The target was a transporter-binding protein of a phospholipid transport system from Oceanospirillaceae. Its site lay toward the C-terminus, where helices and loops interspersed acidic side chains with prolines and other nonpolar residues.

Target sequence: MSAPSLSVDKTGDIQVAGDLTLHTVASLIKPGHEAIAQAQGQVVVDLAAVSRFSSAGVALILNWLRAAETRKVSLMIKNPPADLPAIIEVCDLDAVFEPVLSGSDLPE

The starting binder was a nanobody: QVQLQESGGGLVQPGGSLRLSCAASGTTISNRAMGWYRQAPGKERELVASILSSGSPYYAESVEGRFTISRDNVKNTLYLQMNSLKPEDTAMYYCRDFRSDSWGQGTQVTVSS

Predicted structure:
Amino acid sequence: MSAPSLSVDKTGDIQVAGDLTLHTVASLIKPGHEAIAQAQGQVVVDLAAVSRFSSAGVALILNWLRAAETRKVSLMIKNPPADLPAIIEVCDLDAVFEPVLSGSDLPE
Amino acid sequence: QVQLQESGGGLVQPGGSLRLSCAASGTTISNRAMGWYRQAPGKERELVASILSSGSPYYAESVEGRFTISRDNVKNTLYLQMNSLKPEDTAMYYCRDFRSDSWGQGTQVTVSS
Repeated sequence: MSAPSLSVDKTGDIQVAGDLTLHTVASLIKPGHEAIAQAQGQVVVDLAAVSRFSSAGVALILNWLRAAETRKVSLMIKNPPADLPAIIEVCDLDAVFEPVLSGSDLPE
Repeated sequence: QVQLQESGGGLVQPGGSLRLSCAASGTTISNRAMGWYRQAPGKERELVASILSSGSPYYAESVEGRFTISRDNVKNTLYLQMNSLKPEDTAMYYCRDFRSDSWGQGTQVTVSS
């Protein structure tokens, strides 16, 4: 089990690493909210370094998405774990994740 | 039971094109979320492209702009159009139905001069 971590790079993007499971995701809630609060209109969550991903990871992302919506910040996901599409399908969350995975929430 | 059968792989030169097909039985694939994965020798299976129930596609960075995922609801078939193929695209390609977690047997794509 790999401890999860979150860092914000110089572009303001959120870098997530480690295991995103029921036992680990709670520690990332507040750091994610803080990063979203500092964002300037958009934030990208990069999941390339995530080791394990479960429905708890989806719940974490939904929590961050709600926080972003409250602040009028567009949240995008980069490098989703291979199982993310299957989990969102089984959980019937396609509509929620479509704008998050495919680009900007707002048309130009 | 959902059954998936891939076809369309083969040997192609760099810069060439192939269209992979994934014929489905046991369900209609209209509005189903599905994806294409690949596994190169010695590597883990990776997501290449997916299509959400809405029809919105996602592509891995390594294939974006070169590959296109689509569905043909009449033929009940998922496609992956692969253009500008590179040697690093060499792999066994699999289609997956996300809801049933069903996989095909795979089709080999080899890009070599």

All structures and binding effects described here, however plausible, were computed rather than measured.

At the outset, the binder's CDR3 lay against a target helix, with R96 paired to target D83 and R99 to target E89 and D92. CDR2 met target P80 and E98, while framework residues reached target K78, A82 and P85.

## Design 1: F98Y

The predicted outcome of F98Y, in CDR3, was a gain of affinity. Tyrosine covered target P85, A86 and E89 just as phenylalanine had, and binder Y58 gained a contact with target L101. The added hydroxyl had no evident partner, leaving the gain only partly explained. This became the working design, the basis for further edits.

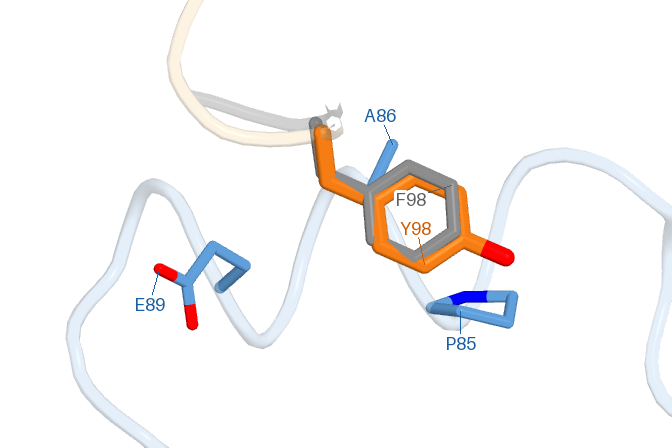
F98Y beside target P85, A86 and E89, with the old side chain gray, the new one orange and target residues blue. Only one of the repeated predictions is pictured each time, with dashes for its possible hydrogen bonds; the description keeps to bonds found in a majority of the models.

## Design 2: A33I and S53R

A33I in CDR1 and S53R in CDR2 together probably impaired binding. Isoleucine extended alanine's contact with target E89 to I88 and D94. Where serine had hydrogen-bonded to target D94, arginine formed salt bridges with E89, D92 and D94. However, binder R96 lost its bridge to target D83, and binder R99 its bond to the E89 backbone, which may have outweighed the additions. Neither edit was kept.

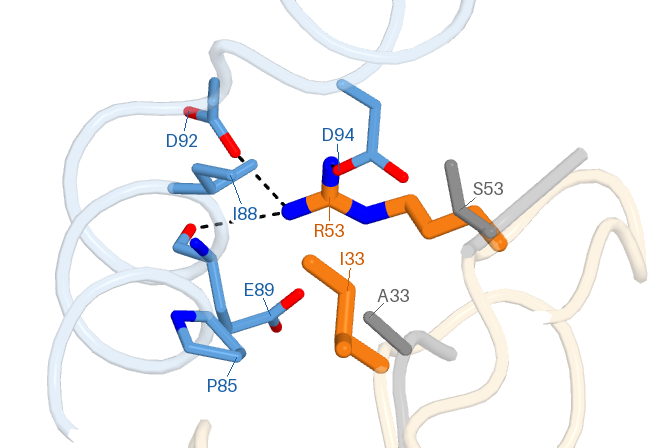
A33I and S53R with target I88, E89, D92 and D94.

## Design 3: Y58N

Relative to the working design, Y58N was predicted to bind worse. This CDR2 tyrosine had rested on target P80 and L101, a nonpolar surface that a small amide would presumably cover poorly. The variant could not be placed reliably, and tyrosine stayed.

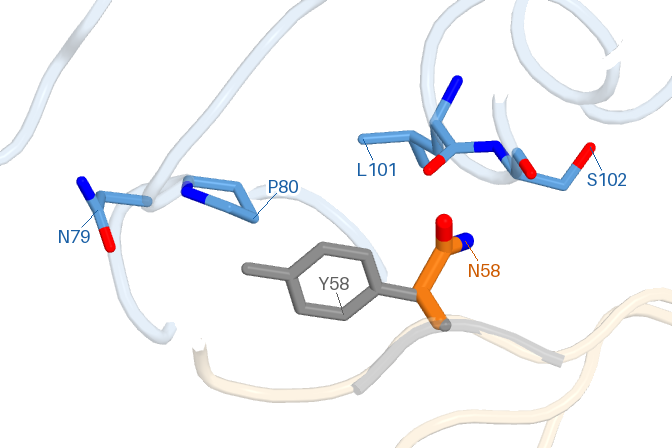
Y58N laid onto the earlier pose, near target P80 and L101.

## Design 4: Y58R

With Y58R introduced instead, the expected result was looser binding. No dependable binding geometry emerged, but arginine's length evidently did not substitute for a ring against target P80 and L101. The edit was discarded.

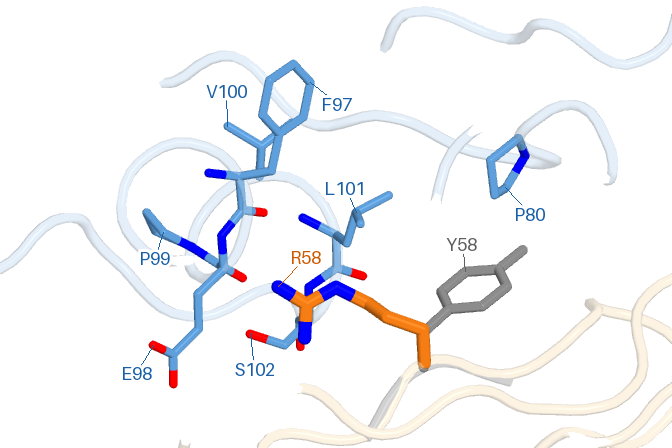
Y58R superimposed on the earlier pose, near target P80, E98 and L101.

## Design 5: Y98I

The Y98I variant was dropped, with far weaker predicted binding. Its position on the target was uncertain. A branched aliphatic side chain probably could not reproduce the broad face that the CDR3 ring had presented to target P85, A86 and E89.

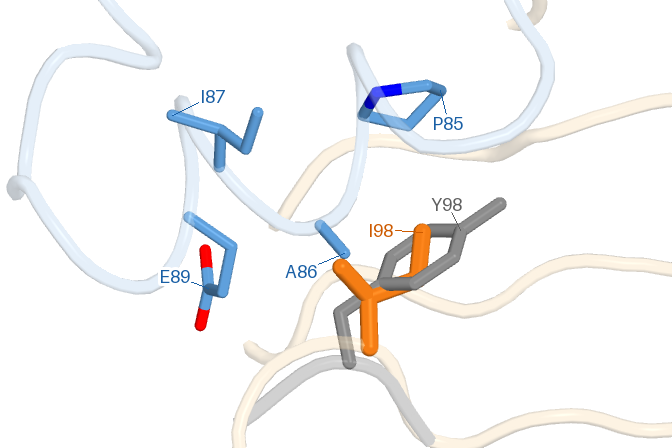
Y98I laid onto the earlier pose, beside target P85, A86 and E89.

## Design 6: P57R

Carrying P57R, the binder was predicted to engage the target more readily. The CDR2 proline had only grazed target S102. Arginine lay against target D105 and E108, formed salt bridges with both, and made a backbone-to-backbone hydrogen bond with D105. Both the charge and the backbone NH, which proline lacks, plausibly suited this acidic tail. Binder Y58 shifted from target L101 to S102, and binder S50 lost its packing against target P85. P57R joined F98Y in the working design.

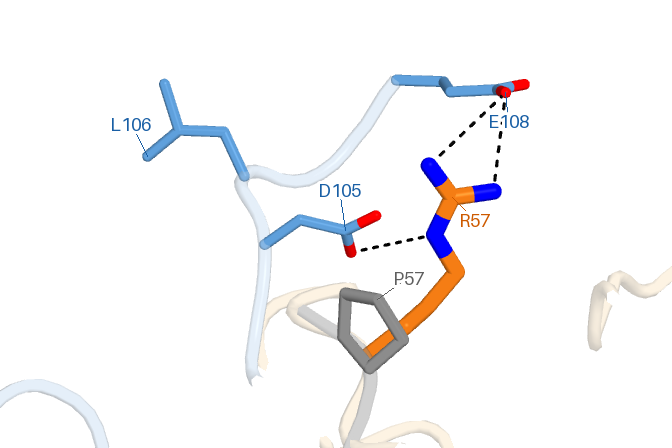
P57R with target D105, L106 and E108.

## Design 7: Y58F

For Y58F, the prediction was a large loss of affinity. Tyrosine had contacted target P80 and S102, whereas phenylalanine sat against A82 and P85. The move suggested that, in this background, removing the hydroxyl changed how CDR2 was seated. The edit was not retained.

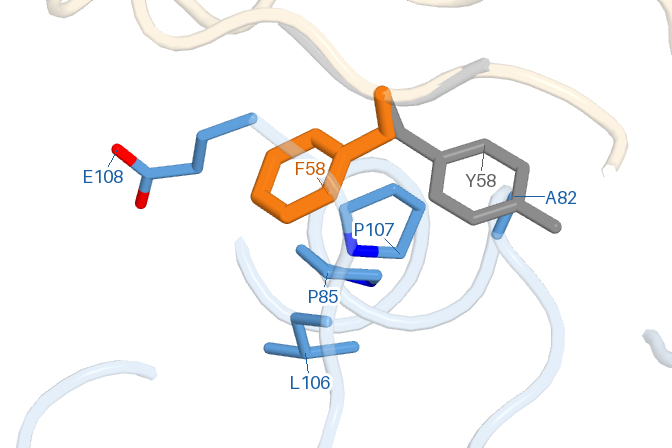
Y58F near target A82 and P85, with the old binder laid onto the new pose.

## Design 8: Y58F and Y59T

Combining Y58F with Y59T probably impaired binding severely. In the working design, binder Y58 met target P80 and S102, and its CDR2 neighbour Y59 lightly brushed target G103 and D105. Without a trustworthy model of the variant complex, the loss could not be traced to particular contacts. Both tyrosines stayed.

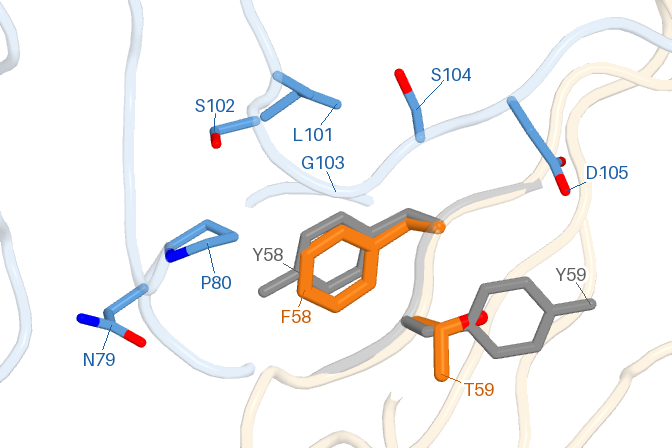
Y58F and Y59T laid onto the earlier pose, near target P80, S102, G103 and D105.

## Design 9: Y59T

Compared with the working design, Y59T alone was computed to bind worse. Threonine kept a marginal contact with target G103 but none with D105, and binder R57 lost its salt bridge to D105. The tyrosine, which was retained, may have helped position its neighbours.

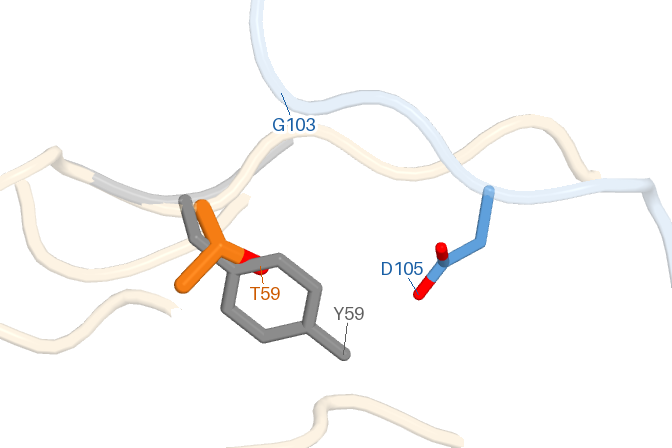
Y59T with target G103 and D105.

## Design 10: S56D

Introducing S56D gave much looser predicted binding. By this stage the CDR2 serine only skirted target E98, D105 and P107. The variant had no reliable placement, but repulsion from the two nearby acids was a reasonable explanation. Serine was kept.

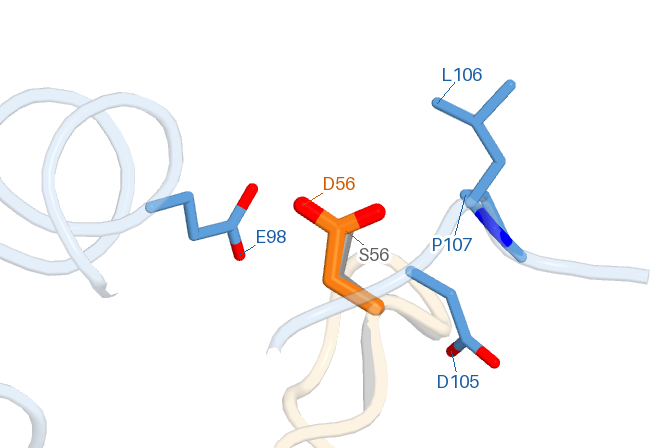
S56D laid onto the earlier pose, among target E98, D105 and P107.

## Design 11: S56N

The S56N variant was set aside, as it was expected to bind far worse. It too lacked a dependable pose. Because asparagine is neutral, charge alone could not explain both results at this position. More likely, the space beside target E98, D105 and P107 favored a residue as small as serine.

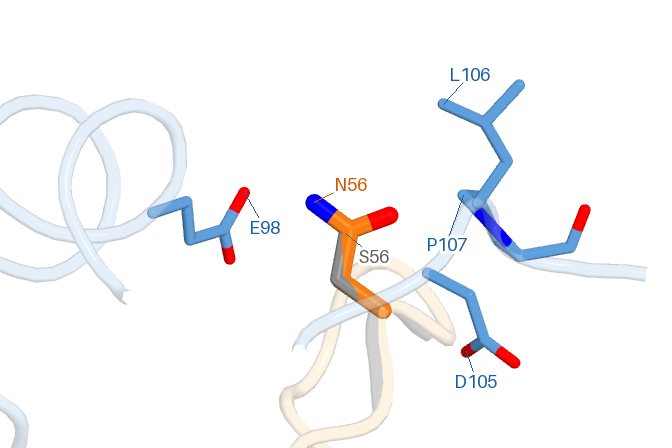
S56N superimposed on the earlier pose, among target E98, D105 and P107.

## Design 12: L52F and Y58F

With L52F and Y58F in CDR2, the modelled binder bound far more readily. Leucine had packed against target E98 alone, while F52 also reached the hydrophobic I88 and L101. Binder F58 held tyrosine's place on target P80 and S102 and added G103. The gain came even though binder R57 lost both salt bridges.

Only L52F distinguished this design from design 7, so the larger side chain plausibly anchored the loop through nonpolar packing. Whether F58 helped or was merely tolerated remained open, since L52F was never tried with tyrosine at 58. Both edits entered the working design.

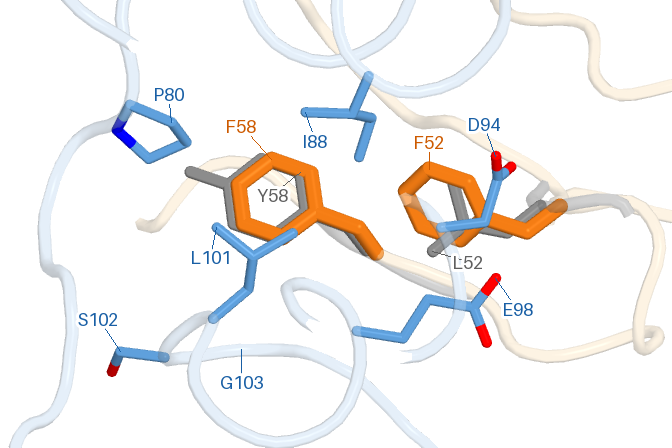
L52F and Y58F with target P80, I88, E98, L101, S102 and G103.

## Design 13: A33N and G55M

The predicted outcome of A33N in CDR1 with G55M in CDR2 was a large loss of affinity. Asparagine traded alanine's packing against target E89 for a hydrogen bond. Methionine, like glycine, scarcely reached target P107, and added only a glancing contact with D105. Elsewhere, binder L47 lost target A82, binder F52 lost target I88, and binder S56 lost a bond to the D105 backbone. The fit seemed broadly disturbed, though neither edit could be singled out, and both were dropped.

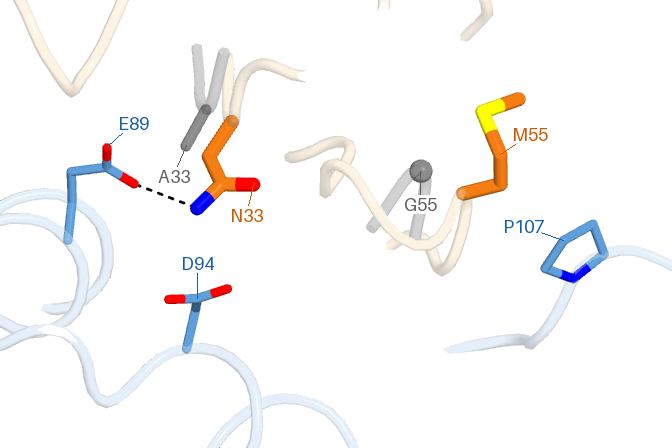
A33N and G55M with target E89, D94 and P107.

## Design 14: R57K and R99A

Against the working design, R57K with R99A was expected to bind worse. Lysine lost arginine's backbone bond to target D105 and only skimmed that loop. In CDR3, alanine gave up the salt bridges to target E89 and D92 and the bond to the E89 backbone. Binder S56 and Y59 also lost bonds to the target backbone, and a bridge gained between binder E61 and target K78 apparently did not compensate. The edits' shares could not be separated, and both arginines stayed.

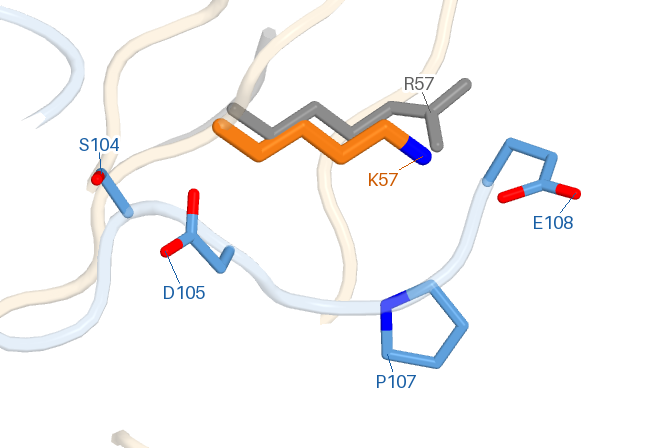
R57K with target S104, D105, P107 and E108.

## Design 15: S54D

Once S54D was introduced, computed binding became far looser. This CDR2 serine had hydrogen-bonded to target E98. Aspartate would replace a donor with a like charge facing that carboxylate, a likely cause, although the variant's pose was unresolved. The edit was rejected.

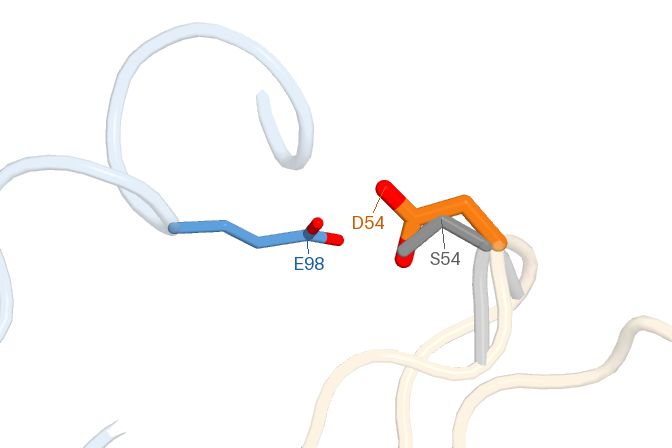
S54D laid onto the earlier pose, beside target E98.

## Design 16: S50W and F52R

The variant with S50W and F52R in CDR2 was discarded, with far worse predicted binding. The binder adopted a different pose. Where serine had hardly met target P85, tryptophan contacted D83, P85, A86 and P107 and bonded to the A82 backbone. Arginine left phenylalanine's site on target I88, E98 and L101 for salt bridges with E89 and D94 and a bond to the E108 backbone. These contacts apparently could not replace the earlier fit, though neither edit was tested alone.

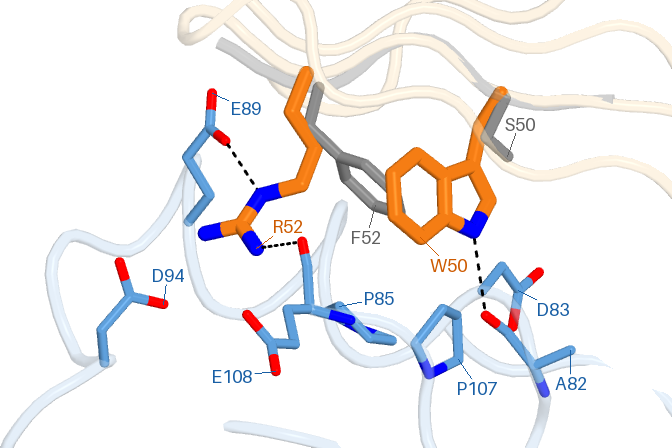
S50W and F52R near target A82, P85, E89, D94 and E108, with the old binder laid onto the new pose.

## The resulting interface

The best design was design 12, which carried L52F, P57R, Y58F and F98Y. Its interface was modelled with confidence, and it was predicted to bind far better than the starting nanobody.

Final sequence: QVQLQESGGGLVQPGGSLRLSCAASGTTISNRAMGWYRQAPGKERELVASIFSSGSRFYAESVEGRFTISRDNVKNTLYLQMNSLKPEDTAMYYCRDYRSDSWGQGTQVTVSS

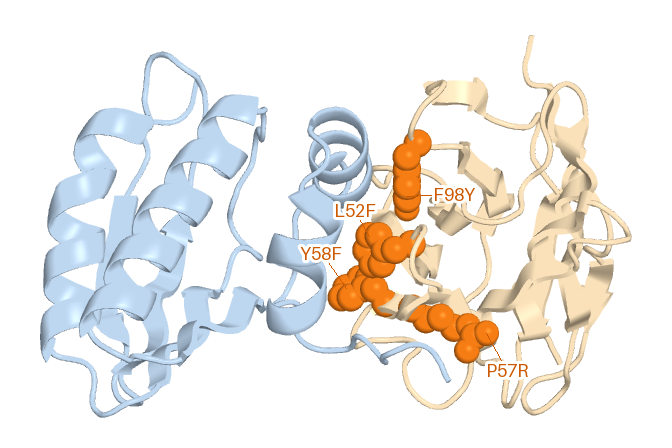
The whole final complex, with the target pale blue, the binder pale orange and side chains changed from the start as orange spheres.

The predictions favored aromatic rings on the target's nonpolar patches: binder F52 on I88 and L101, binder Y98 on P85 and A86, and a ring at binder position 58 on P80, where phenylalanine succeeded only alongside F52. They also favored keeping binder R96 and R99 opposite target D83, E89 and D92. Along the target's C-terminal loop, binder R57 and Y59 made backbone hydrogen bonds to D105 and G103, while small serines suited binder positions 54 and 56.

The changes to avoid, by these predictions, were acidic residues near target E98, a larger side chain at binder position 56, and loss of the rings at binder positions 58, 59 and 98. Even on this acidic surface, added salt bridges were no advantage in designs that disrupted the CDR3 contacts or changed the pose.